The binder covered a largely hydrophobic stretch of helices, strands and loops, edged by lysines, on the SMP-LTD domain of Tricalbin-1 from Saccharomyces cerevisiae. All structures and binding outcomes here were computed, and none was measured in an experiment.

Target sequence: DYESLEWLNAFLDKYWPILEPSVSQLIVQQANEQMATNEAIPKFITQLWIDELTLGVKPPRVDLVKTFQNTASDVVVMDWGISFTPHDLCDMSAKQVRNYVNELAVVKAKIFGITIPVSVSDIAFKAHARVKFKLMTPFPHVETVNIQLLKVPDFDFVATLFGRSIFNWEILAIPGLMTLIQKMAKKYMGPILLPPFSLQLNIP

Starting minibinder, 93 residues: SKAARLQYVNNLVIILVQTTGVALYMLKEENDEETFDIVEDAIEVIKNLGKAAVKTLEEGGDDEDEKKLAKKIIKYVKAAVKELKKELKEKKQ

Computed backbone of the complex, before any changes:
């Protein structure tokens, strides 16, 4: 129901500056735990982690919400469609561009003993998640919140290198090197950065 | 300076060898079109890294150690490209 979603997206617009740091921290924690234990990561990548993450000032958009009717009286189950896209700079004034905080992730990969820092930007994804609320009588009346991805999200991004260690500007100018890095980053980091996950929040 | 040029060459050779190793690993472990596209790009990058390293060494003049190193780099690049093209052709069939 698209009319009911306008109020939700307007609320998210206001609340996002408060939510964004916590959401980013949770993503980093969950992704780094997943990458540290994931056997699917190719053996030539001996370490892979997110060093920094900000989701920027533009909130995600809620595309749909479905609330299930036939659940236990103390359980609320909802399915959410969420999309995240970067700002289109073409629509921004020069002042807006100067004050712009876009999403950015710095991912580091250790390959044959060399740490390669990769900047990830223009992050776009579309996800479907199931949220379960377990209710309780005492204040604040919610015992747990469980969030689970229903399928592998659609995901896209742009990757570039930082000039550090052995990767300086002269080396980055070698024909084809940046393109090769982008293709490898897309192949190996895409599926790993957005694995299926379940998040549960318990009331203190 | 000579030290800076040789450090740059050393870094190019490290990346060259690592790119070769990663490309061979990918062909050994994976058999999809995305991998083939990446390996094709890697072959060109290996050539370009080698060219940059050799050019940098040639800018050092008639130093016999640098000439010997340049020949080793050329030999390595030729062997790496040959092996990668062979493996790529066999995997695509």

Helices 1 and 2 of the binder formed most of the starting interface. A script chose the replacements, and each mutant was made from, and compared with, the current lead, the best design up to that point.

Q18V/K51R was predicted to be advantageous and became the current lead. In helix 1, Gln18 had hydrogen-bonded to the backbone of target Ile111 and touched Phe112, whereas valine lay against target Ile111 and Ile116. Position 51, in helix 2, made no lasting contact either way. A better hydrophobic match at 18 was the likelier cause, although the replacements were not tested separately.

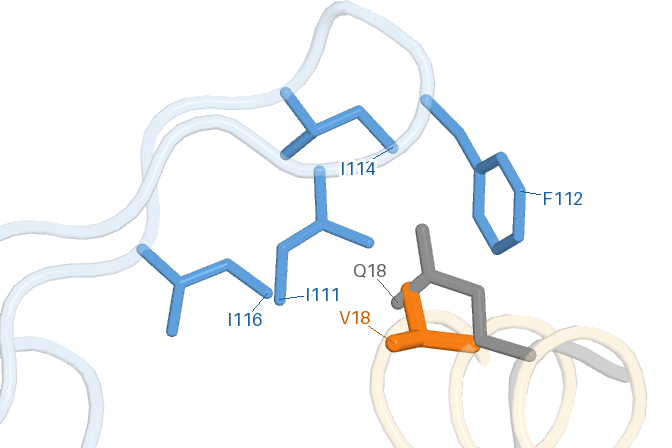
Q18V near target Ile111, Phe112 and Ile116, with the old side chain gray, the new one orange and target residues blue. Here and below, any dashes link polar atoms that lie close in one sampled model; the text goes by what most predictions agree on, which may be fewer bonds.

V22Y/Y25L/E34W/D37G gave a large predicted loss. In the current lead, Val22 sat among target Phe44, Phe112 and Met184, Tyr25 leaned on Phe44, and Glu34 and Asp37 paired with target Lys187 and Lys183. The mutant could not be placed reliably, so crowding at 22 and the removal of two salt bridges remained only possible explanations.

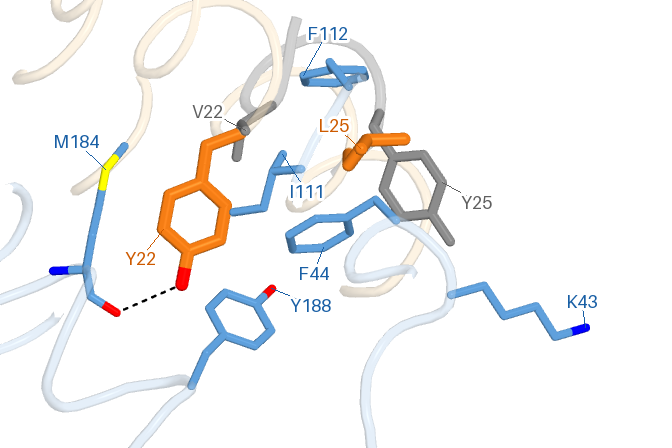
V22Y and Y25L near target Phe44, Phe112 and Met184.

E34K was predicted to be damaging. The helix 2 glutamate had formed a salt bridge with target Lys187, which the new lysine hardly reached. Putting like charges side by side probably accounted for the loss, though helix 1 contacts also shifted.

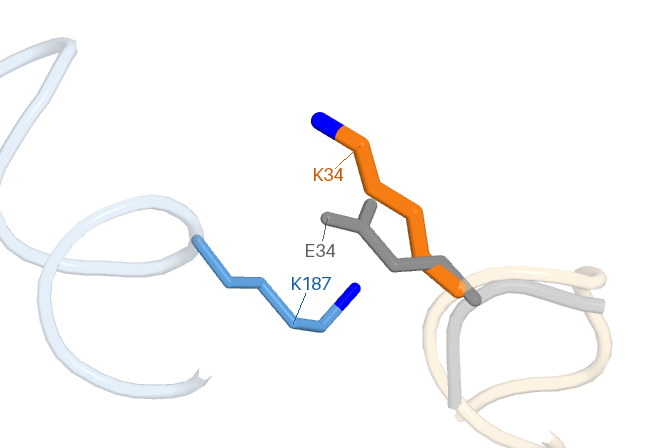
E34K beside target Lys187.

T35D was predicted to be tolerated, with no gain, and was not kept. This helix 2 position exchanged a hydrogen bond to target Lys187 for a salt bridge. That lysine already had acidic partners, so another may have added little.

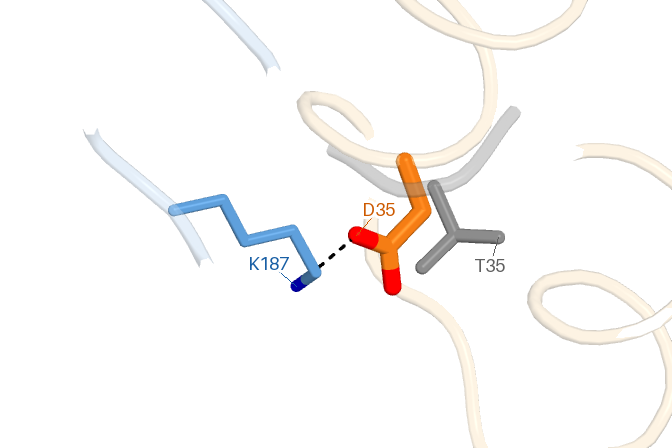
T35D beside target Lys187.

I15L brought a predicted gain and was carried forward. In helix 1, isoleucine had touched target Leu161, Phe162 and Ile171, while leucine kept only the first two. The benefit therefore did not come from added contacts. Leucine branches farther from the backbone and generally suits a helix better, which may have helped.

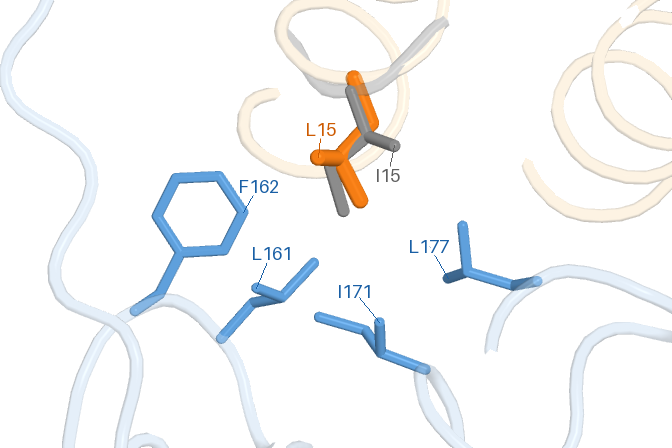
I15L among target Leu161, Phe162, Ile171 and Leu177.

A4E/N11D/T35V/E83I left predicted binding about level and was set aside. Glu4 largely lost alanine's contact with target Phe167, Asp11 stayed against target Phe162, and Val35 gave up the hydrogen bond to target Lys187. Position 83, in helix 3, lay outside the interface. Binder Gln7 picked up Phe167, perhaps compensating.

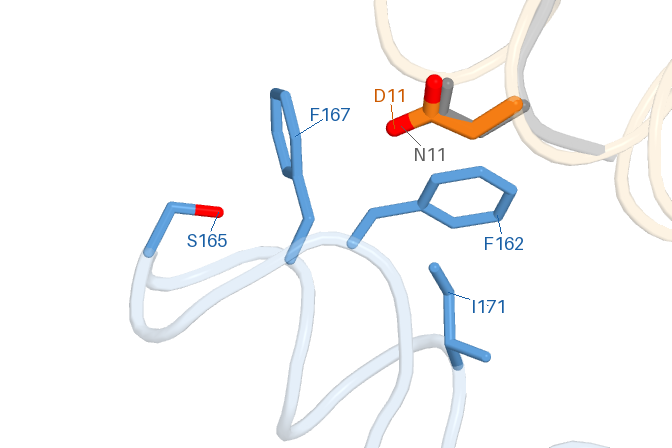
N11D near target Phe162, Ser165, Phe167 and Ile171.

A4E/D37E was predicted to be tolerated but did not displace the current lead. Here Glu4 kept the contact with target Phe167, while Glu37 lost the salt bridge that aspartate had made with target Lys183. That bridge appeared dispensable in this setting.

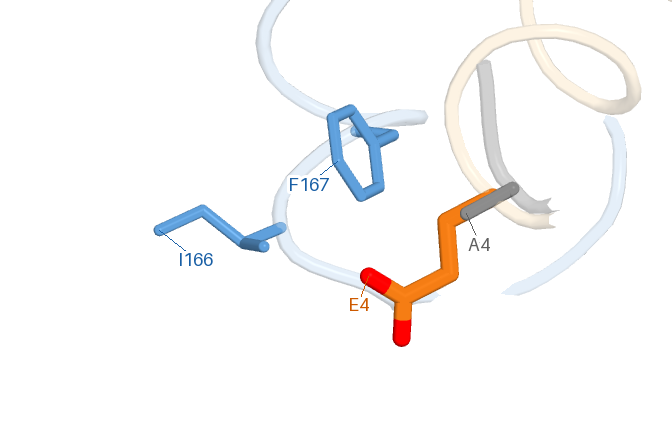
A4E near target Ile166 and Phe167.

L12W produced a predicted loss. Leucine in helix 1 had only grazed target Ile171 and Ile174, whereas tryptophan engaged both, plus Phe167 and Glu170. However, binder Ala4 and Tyr8 lost Phe167, and Tyr8 also lost Glu170. The large ring may have won its contacts at its neighbours' expense.

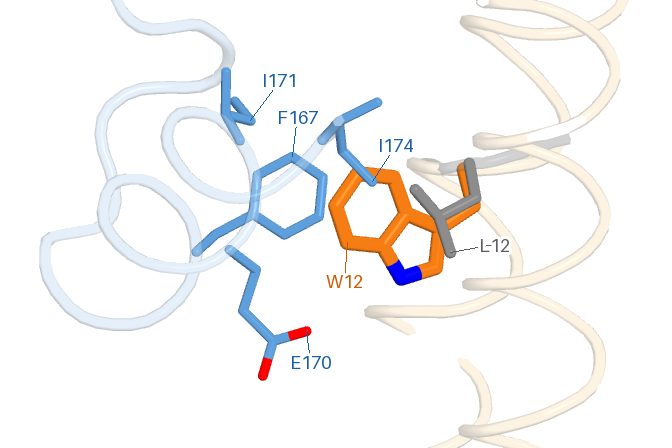
L12W near target Phe167, Glu170, Ile171 and Ile174.

A3E/E59A was predicted to be neutral and was dropped. Neither position, in helices 1 and 2 respectively, had a persistent target contact before or after, consistent with the lack of effect.

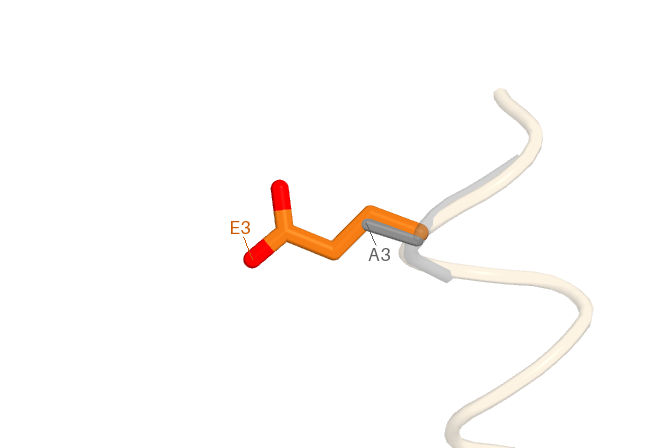
A3E, with no target residue close enough to draw.

V18I made no appreciable difference to predicted binding, so valine stayed. Isoleucine retained target Ile111 and Ile116 and added Ile114, while binder Ile38 and Asp41 lost their packing against target Lys183. The isoleucine cluster seemed to accept either aliphatic side chain.

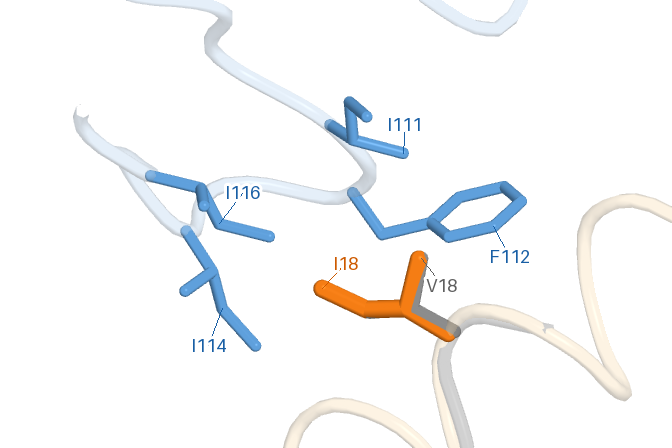
V18I near target Ile111, Phe112, Ile114 and Ile116.

V13I/L15I/V18E/R51K was predicted to be severely damaging, and no dependable binding arrangement emerged. Positions 13 and 51 had made no stable target contact, and L15I reversed an earlier gain. V18E was the main suspect, since burying a charge against target Ile111 and Ile116 would be costly, but it was not isolated.

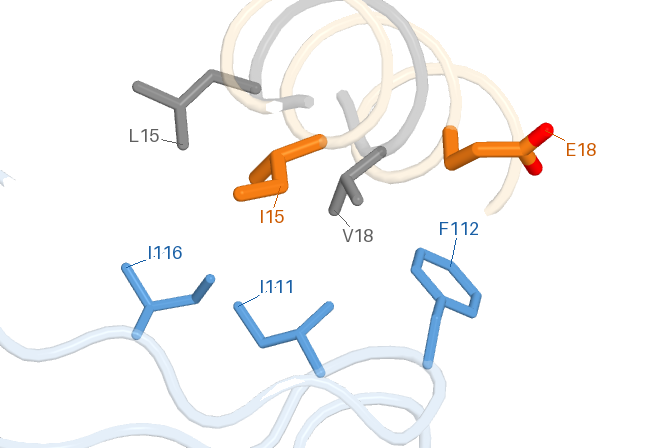
L15I and V18E near target Ile111, Phe112 and Ile116, with the old binder laid onto the new pose.

For Y8V/V18K/Y25V/V45I, the predicted loss was large and the binder's placement uncertain. The replacements removed the rings that had covered target Phe167, Glu170 and Ile171 (Tyr8) and Phe44 (Tyr25). They also put a charge at 18 and enlarged Val45, which had rested on target Gly176, Leu177 and Leu180. Any of these could have contributed.

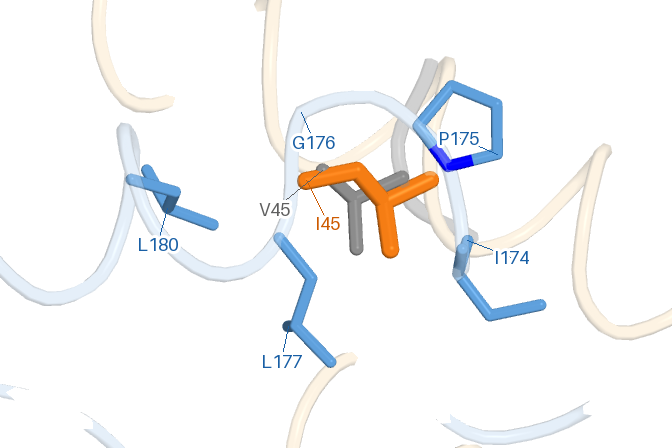
V45I near target Gly176, Leu177 and Leu180.

Y8W/V22I/I38E/D41L showed a slight predicted loss. Trp8 added target Asn168, while Ile22 kept Phe44 but lost Phe112 and Met184. In helix 2, Glu38 left target Lys183 and formed a salt bridge with Lys187, and Leu41 traded the Lys183 bridge for contacts with Thr179 and Leu180. Binder Met26 and Glu30 also lost interactions with Lys187, so the new contacts perhaps fell just short of replacing the old.

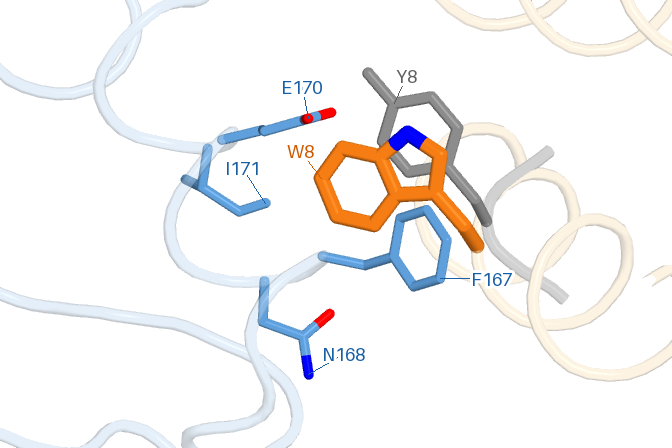
Y8W near target Phe167, Asn168, Glu170 and Ile171.

I14S/V18I/V22L/Y25D, all in helix 1, was predicted to be damaging. Ile18 added target Ile114 and Leu22 kept valine's partners, but Ser14 lost target Phe162 and Asp25 lost target Phe44. Because V18I alone had been neutral, the two small polar residues withdrawing from aromatic partners were plausible causes.

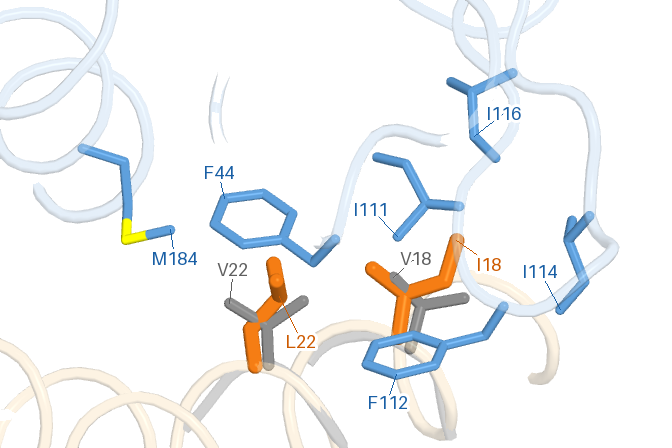
V22L and V18I near target Phe44, Phe112, Ile114, Ile116 and Met184.

E34D was predicted to be tolerated, leaving the current lead in place. The shorter acid still touched target Lys187 but no longer formed the salt bridge. Set beside E34K, this suggested that avoiding a positive charge mattered more than the bridge itself.

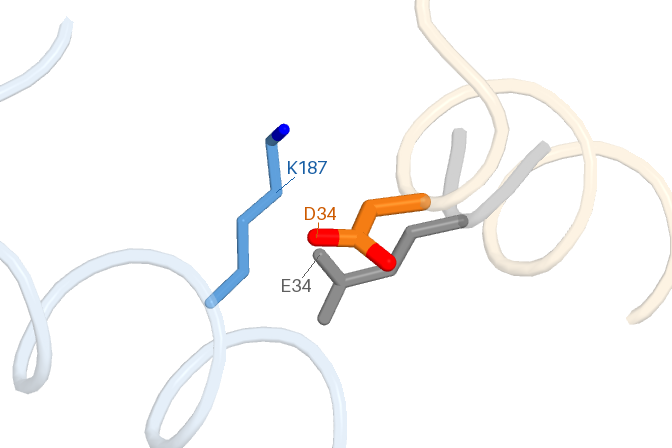
E34D beside target Lys187.

L12W/V18I/G21K/V22I yielded a slight predicted gain and became the current lead. Trp12 again spread over target Phe167, Glu170, Ile171 and Ile174, while binder Tyr8 kept Phe167 but lost Glu170 and Ile171. Ile18 exchanged target Ile111 for Ile114, and Ile22 held target Phe44 and Met184 but released Phe112. Lys21 lay against that ring, which glycine had scarcely reached. Since L12W alone had been damaging and V18I neutral, the benefit presumably depended on the other replacements or on the combination.

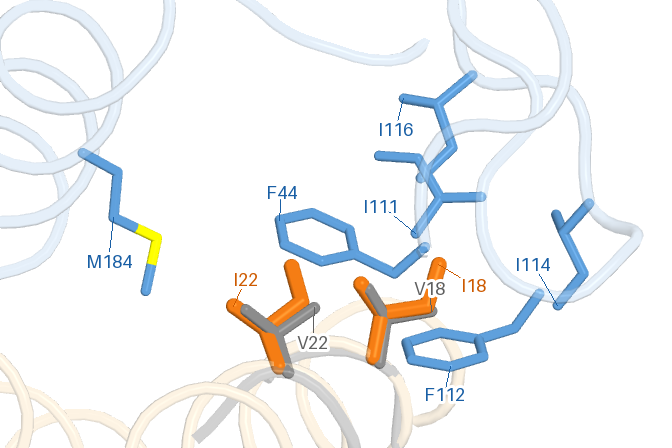
V22I and V18I near target Phe44, Phe112, Ile114, Ile116 and Met184.

This mutant was the best design overall, carrying L12W/I15L/Q18I/G21K/V22I/K51R. It represented a large predicted gain over the start, with an interface modelled at moderate confidence.

Final sequence: SKAARLQYVNNWVILLVITTKIALYMLKEENDEETFDIVEDAIEVIKNLGRAAVKTLEEGGDDEDEKKLAKKIIKYVKAAVKELKKELKEKKQ

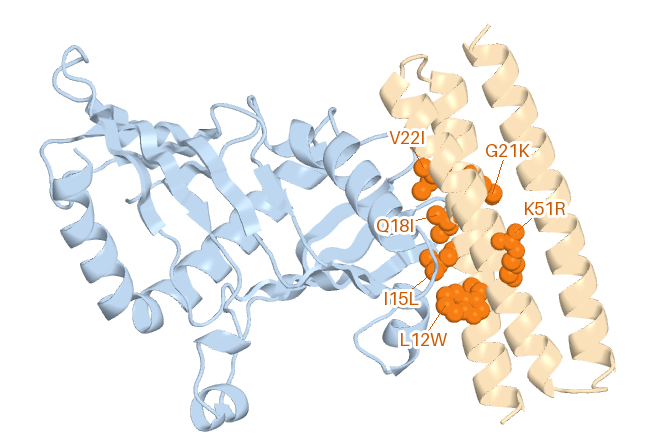
The final complex, with the target pale blue, the binder pale orange and side chains that differ from the start as orange spheres.

For this target, the predictions favored a hydrophobic face on binder helix 1. Leucine was preferred to isoleucine at 15, against target Leu161 and Phe162, and valine or isoleucine suited 18, beside target Ile116. The better designs also kept Tyr8, Ile14 and Tyr25 on target phenylalanines, with valine or isoleucine at 22. Tryptophan at 12 was favored only as part of a combination that included Lys21.

On helix 2, the favored designs held nonpolar Ile38, Ala42, Val45 and Leu49 along the target from Ile174 to Met184, with Asn48 hydrogen-bonded to the backbone of target Pro175, though none was tested alone. Acids at 34, 37 and 41 faced target Lys187 and Lys183, but not every salt bridge appeared necessary. The predictions argued against lysine at 34 and, less certainly because the replacements came in groups, against a charge at 18, a bulky ring at 22, and small or polar substitutes at 8, 14 and 25.